# Antibody Fv variants against YcfA

The target is the bacterial predicted RNA binding protein YcfA, of the HicA-like mRNA interferase family.

Target sequence: MRLPHEDTCPYRWDTMPDMKVKEFISLLERDGWIQVRQKGSHRQFRHPTKPGTVTVAGKPSADIPPGTLASALKQAGLTLGE

Starting Fv, with heavy (HC) and light (LC) chains each numbered sequentially: VH: QVQLQESGPGLVKPSETLSLTCTVSGFLSSDDFFHWVRQAPGKGLEWLGVIGYYGIPLYNTPFTSRLTISVDTSKNQFSLKLSSVTAADTAVYYCARWDEDLDTHWGQGTLVTVSS VL: EIVLTQSPDFQSVTPKEKVTITCRASQSVSNYLHWYQQKPDQSPKLLIKHASTLQSGIPSRFSGSGSGTDFTLTINSLEAEDAATYYCQQSDGSSFTFGQGTKLEIK

Structure prediction before any mutation:
Amino acid sequence: MRLPHEDTCPYRWDTMPDMKVKEFISLLERDGWIQVRQKGSHRQFRHPTKPGTVTVAGKPSADIPPGTLASALKQAGLTLGE
Amino acid sequence: QVQLQESGPGLVKPSETLSLTCTVSGFLSSDDFFHWVRQAPGKGLEWLGVIGYYGIPLYNTPFTSRLTISVDTSKNQFSLKLSSVTAADTAVYYCARWDEDLDTHWGQGTLVTVSS
Amino acid sequence: EIVLTQSPDFQSVTPKEKVTITCRASQSVSNYLHWYQQKPDQSPKLLIKHASTLQSGIPSRFSGSGSGTDFTLTINSLEAEDAATYYCQQSDGSSFTFGQGTKLEIK
């Protein structure tokens, strides 16, 4: 799974692999991000030693829109596998 | 300004549950993270886990089946419970606060001995 | 799990000399590597955060460098009060593991 390229991406968000909300939450937790707030389906994560806040919206079984996923990964400083 | 103090029994019998509380004096921020770290006599530091304001912990992998970390924000306390202890769990236990700038504040540590 | 291996385990050093302690991670931790000092019977004290940022109140003779898997703590012109055990710690994975420690003594 990989992030879309910025302006140089030869293609559309629809070529990005699907990821469920629960899968992304697991990815954050494996990187040490900790849920610090929840309101309904909106969860906020922070990391003890990394800057910023990552917000994940949606039910655990829902797909994350590709653009939203790319933005959240960038905020978390994560890349999906090489 | 922020001070942490560990409290709990200094002696625990094998197979029982080790239970410690860390009391935080001063202002408790929802941005703070609270850690437990232990150190067996003559050994190095071992990270156990971390909890944030909303009480969702992250545990060091070997401890996931035995360790519970919790927070009581109304009392400015966070707690550690380690079940099924053995002599290998004898250690000085530290609680620590890390803020978002990674300014760290540590308790003085408390020795817990696991012995019959 | 990310393993941090420090070198050396122990070093006896003459005052005013330069000391170098290394920490090697089993996989990249980016710059999420921190250095602590622990004197006998005391709590650990953070010296360096994020590989190279010196904590407020720490003497400038301490410095850190590196990224990825290879990190170095340097003490320029060692002083007697620097006798302690030094630990690296990473915070990139799901466990925030410490290295095994480096004990530094003064000759």

None of these binders has been made or tested, so every structure and binding effect is a prediction.

## HC CDR2

Problem. What does mutating HC leucine 58 to isoleucine do to affinity?

Solution. It leaves predicted affinity about unchanged. Both side chains rest against target Gly32 and Ile34, which suggests that either hydrophobic shape serves. The starting design remains the best design so far.

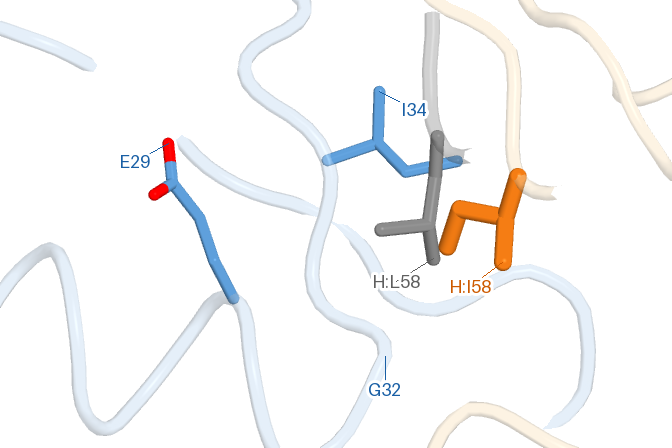
HC leucine 58 to isoleucine, with the old side chain gray, the new one orange, and target Glu29, Gly32 and Ile34 blue. These views use one predicted model apiece and draw its polar contacts as dashes; some don't hold up in repeat predictions, and the text doesn't count them.

Problem. How does the candidate with HC tyrosine 54 to isoleucine bind compared with the best design so far?

Solution. It is predicted to bind far more tightly, and the mutation is kept. Isoleucine retains tyrosine's contacts with target Val36 and Arg37 and adds Gln35, so a branched aliphatic group may fit this strand better than a ring. LC Asp92 also gains a backbone hydrogen bond to target Lys50.

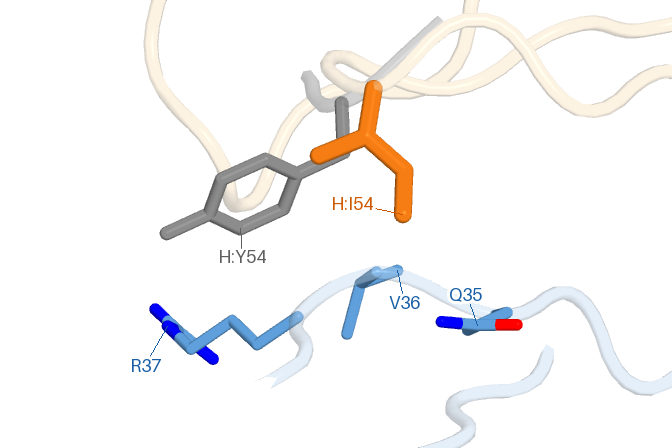
HC tyrosine 54 to isoleucine, beside target Gln35, Val36 and Arg37.

## Around the target's His47 to Pro51 loop

Problem. How does LC tyrosine 32 to arginine compare in affinity with the best design so far?

Solution. It is predicted to fall short, so tyrosine stays. The ring lies against target Thr49 and Lys50. Arginine gives up Thr49 and brings a positive charge close to Lys50, which probably repels it.

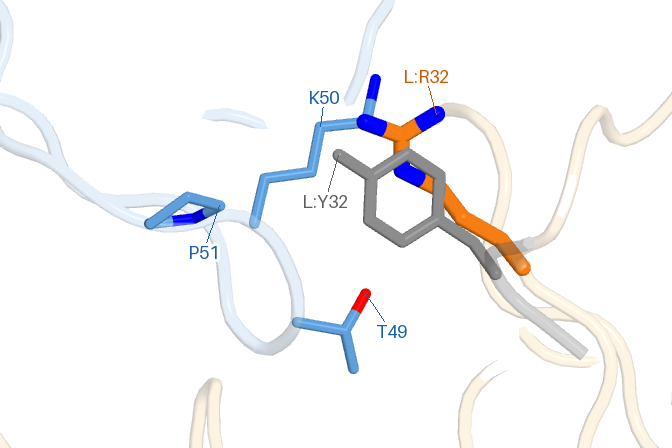
LC tyrosine 32 to arginine, beside target Thr49, Lys50 and Pro51.

Problem. Does HC histidine 35 to methionine help or harm binding?

Solution. Neither, really, in the prediction, and histidine stays. It only grazes target Pro48, and methionine makes no lasting contact, so there seems little to lose.

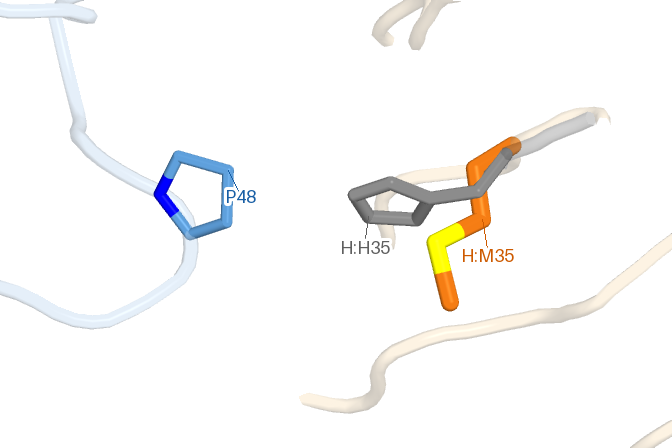
HC histidine 35 to methionine, with target Pro48.

Problem. Is binding better after HC isoleucine 56 to valine together with LC serine 91 to asparagine?

Solution. No, it is predicted to be far worse, and neither is kept. Beforehand, HC Ile56 touches target Gln35, while LC Ser91 hydrogen-bonds to target His47 and Thr49. The candidate cannot be placed reliably on the target, so its contacts are unknown, and neither mutation can be singled out.

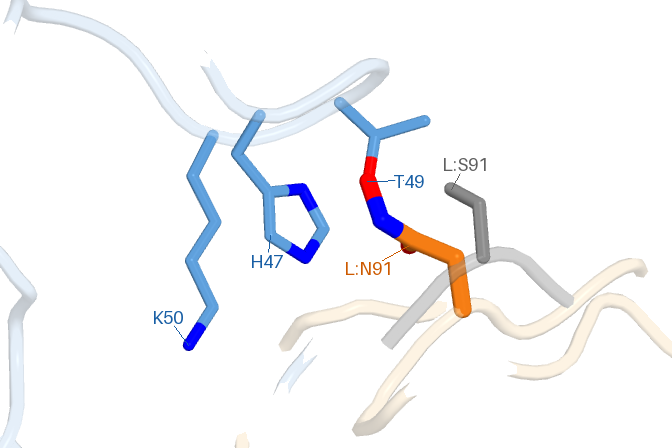
LC serine 91 to asparagine, with target His47, Thr49 and Lys50.

Problem. Is a candidate with HC histidine 35 to tryptophan and LC serine 91 to valine likely to gain or lose affinity?

Solution. It is expected to gain, and both mutations are carried forward. HC Trp35 presses against target Pro48 and Thr49, a loop that histidine scarcely reaches. LC Val91 loses serine's hydrogen bond to target His47 but still touches Thr49, now bonding to it through the backbone. More nonpolar bulk may enclose this loop better, though the credit cannot be divided.

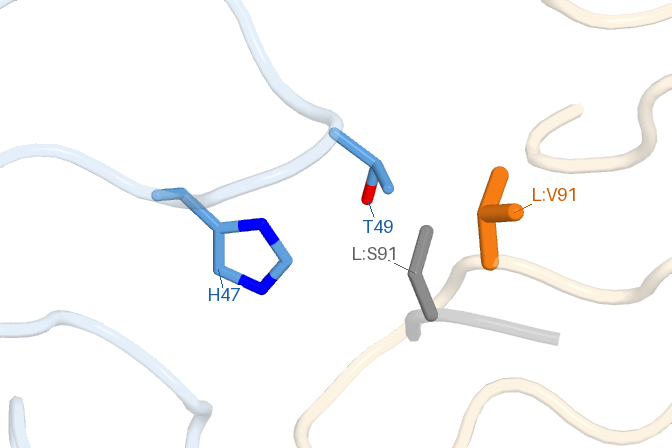
LC serine 91 to valine, beside target His47 and Thr49.

## The target's strand and charged residues

Problem. What does HC isoleucine 54 to arginine do to affinity?

Solution. It lowers predicted affinity, so isoleucine stays. Arginine keeps the contact with target Val36 but loses Gln35, and HC Ser30 and Phe33 also lose some packing along this strand. A long, charged side chain seems to fit less snugly here.

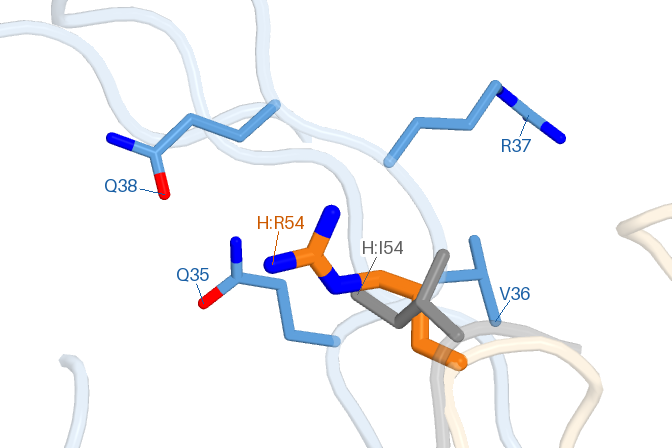
HC isoleucine 54 to arginine, beside target Gln35, Val36, Arg37 and Gln38.

Problem. How does the candidate with LC aspartate 92 to glutamine bind compared with the best design so far?

Solution. It is predicted to bind far more weakly and is set aside. Aspartate forms a salt bridge with target Lys50 despite lying near the like charge of target Asp31. Neutral glutamine hardly reaches either, and LC Val91 and Gly93 lose backbone hydrogen bonds to the target. The salt bridge apparently outweighs the repulsion and may position its neighbours.

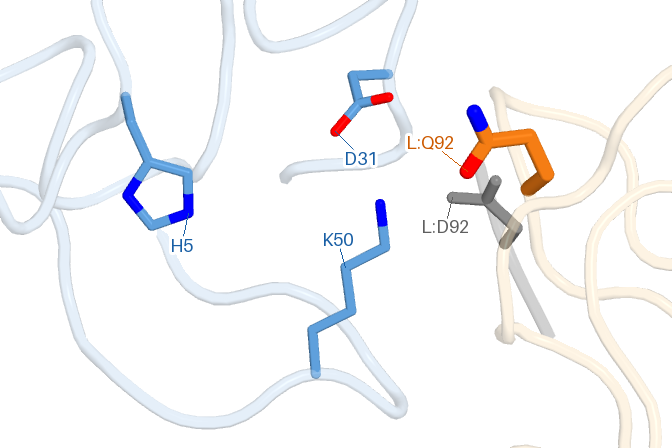
LC aspartate 92 to glutamine, with target His5, Asp31 and Lys50.

Problem. How does HC serine 30 to tryptophan compare in affinity with the best design so far?

Solution. Its computed affinity falls short, so serine stays. Tryptophan lies against target Val36 and Arg37 but lacks serine's hydrogen bond to Arg37, and HC Asp31 loses its salt bridge to that residue. This arginine seems better served by polar partners than by added bulk.

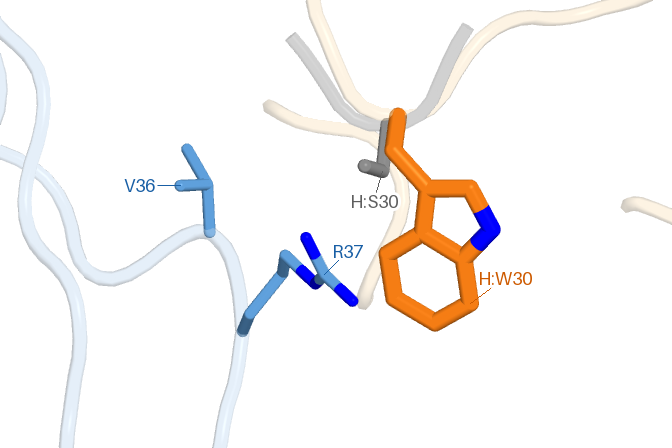
HC serine 30 to tryptophan, beside target Val36 and Arg37.

Problem. Does pairing HC isoleucine 54 to threonine with LC serine 94 to methionine help or harm binding?

Solution. It harms predicted binding greatly, and both are dropped. The smaller HC Thr54 touches target Val36 but misses Gln35. LC Met94 rests on target Arg30, in a helix, but cannot reproduce serine's hydrogen bond to that residue's backbone. Either loss could contribute.

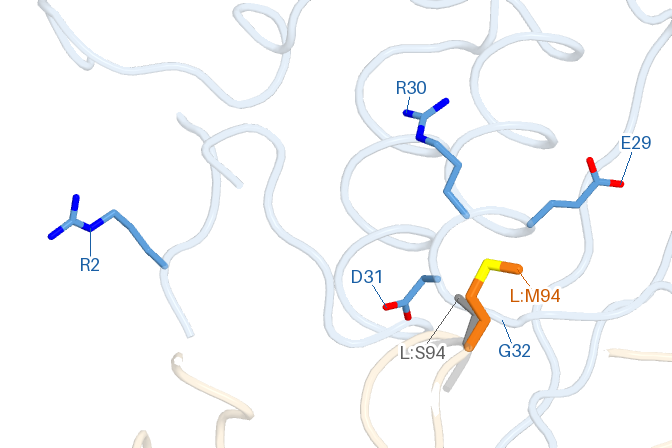
LC serine 94 to methionine, near target Glu29, Arg30, Asp31 and Gly32.

Problem. Is binding better after HC isoleucine 54 to valine and HC leucine 102 to histidine?

Solution. No, it is modelled as far worse, and neither is kept. Valine, one carbon shorter, also misses target Gln35. HC His102 keeps leucine's contact with target Thr49 and adds Lys50, while HC Trp35 loses target Thr49. The recurring loss of target Gln35 is suggestive, but this pair does not isolate it.

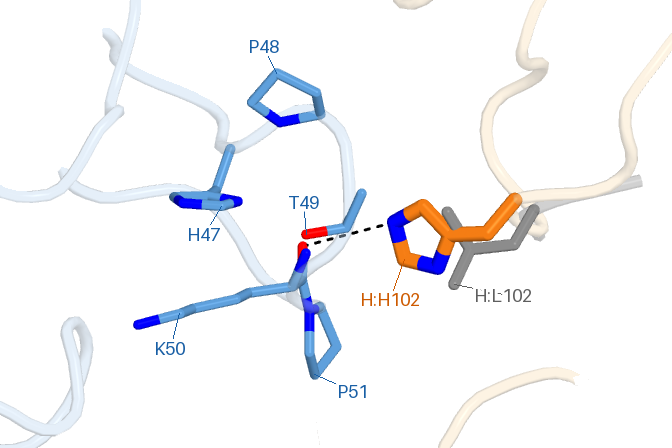
HC leucine 102 to histidine, with the target loop from His47 to Pro51.

Problem. Is a candidate with HC isoleucine 56 to asparagine and LC serine 28 to arginine likely to gain or lose affinity?

Solution. It is expected to lose a great deal and is discarded. HC Ile56 covers target Ile34 and Gln35, which polar asparagine only brushes. Neither residue at LC position 28 engages the target steadily, so lost hydrophobic packing is the likelier cause, though unproven.

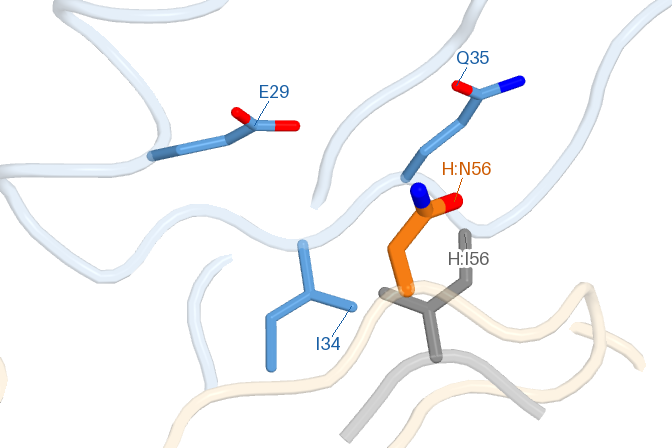
HC isoleucine 56 to asparagine, with target Glu29, Ile34 and Gln35.

## HC CDR3

Problem. What does HC threonine 104 to proline do to affinity?

Solution. It raises predicted affinity, and proline is kept. Neither residue has a lasting target contact, so direct contacts do not explain the gain. Proline may restrain the loop: HC Leu102 now reaches target Lys50 and Pro51, although HC Trp35 loses target Pro48 and HC Trp98 loses target Thr49.

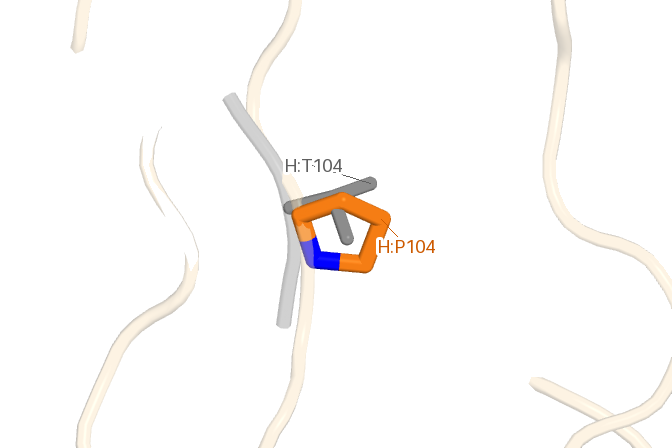
HC threonine 104 to proline, with no target residue near enough to draw.

## HC CDR1 and LC CDR2

Problem. How does the candidate with HC phenylalanine 33 to tyrosine bind compared with the best design so far?

Solution. It is predicted to bind far more weakly, so phenylalanine stays. Its ring nestles among target Ile34, Val36, Arg46, His47 and Pro48, spanning strand and loop. There may be no room for a hydroxyl, but the candidate's modelled position is too uncertain to confirm this.

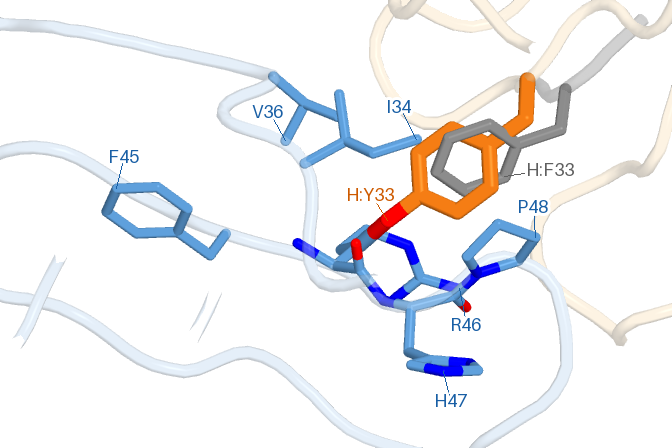
HC phenylalanine 33 to tyrosine, with target Ile34, Val36 and Phe45 through Pro48.

Problem. How does HC phenylalanine 33 to aspartate, combined with LC histidine 50 to threonine, compare in affinity with the best design so far?

Solution. It is predicted to fall far short, and neither is kept. Aspartate replaces a well-packed ring with a small charged group, and threonine may be too short to make histidine's hydrogen bond to the backbone of target Thr49. No dependable binding arrangement emerges, so both explanations remain tentative.

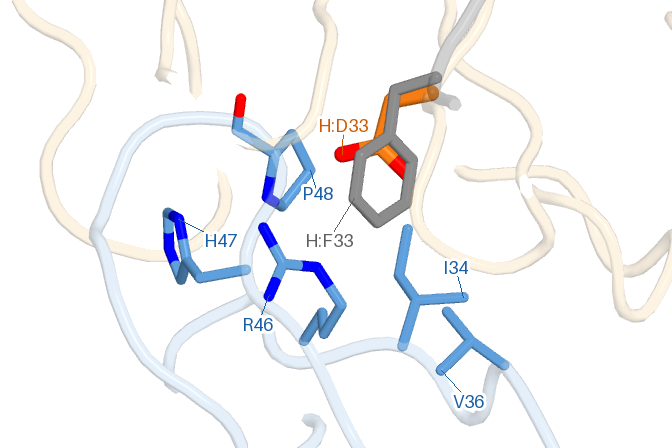
HC phenylalanine 33 to aspartate, overlaid on the earlier design's pose, with target Ile34, Val36, Arg46, His47 and Pro48.

## The whole interface

The best design overall carries HC histidine 35 to tryptophan, HC tyrosine 54 to isoleucine, HC threonine 104 to proline and LC serine 91 to valine. It is predicted to bind far better than the start, through a confidently modelled interface.

Final sequence: VH: QVQLQESGPGLVKPSETLSLTCTVSGFLSSDDFFWWVRQAPGKGLEWLGVIGYIGIPLYNTPFTSRLTISVDTSKNQFSLKLSSVTAADTAVYYCARWDEDLDPHWGQGTLVTVSS VL: EIVLTQSPDFQSVTPKEKVTITCRASQSVSNYLHWYQQKPDQSPKLLIKHASTLQSGIPSRFSGSGSGTDFTLTINSLEAEDAATYYCQQVDGSSFTFGQGTKLEIK

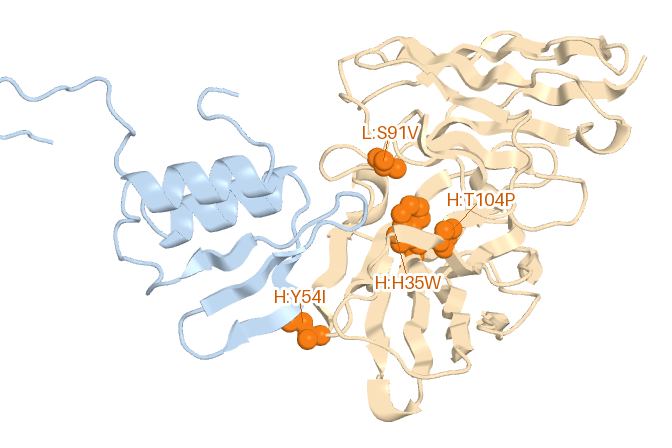
The final complex, with the target pale blue, the binder pale orange and side chains that differ from the start as orange spheres.

The predictions favor hydrophobic cover for the target strand from Ile34 to Val36: isoleucine at HC 54, probably isoleucine at HC 56, and either leucine or isoleucine at HC 58. Between strand and loop, they favor phenylalanine at HC 33. Around target Thr49, they prefer HC Trp35 and LC Val91 as a pair, with HC Pro104 perhaps helping HC Leu102 reach further along the target loop.

The target's positive residues are best met, in these models, by acidic or polar partners: HC Ser30 and Asp31 for target Arg37, HC Asp31 for target Arg46, and LC Asp92, alongside the ring of LC Tyr32, for target Lys50. The predictions argue against placing a positive charge beside that lysine, removing its salt bridge, putting a bulky ring at HC 30, giving up contact with target Gln35, or adding even a hydroxyl to HC Phe33.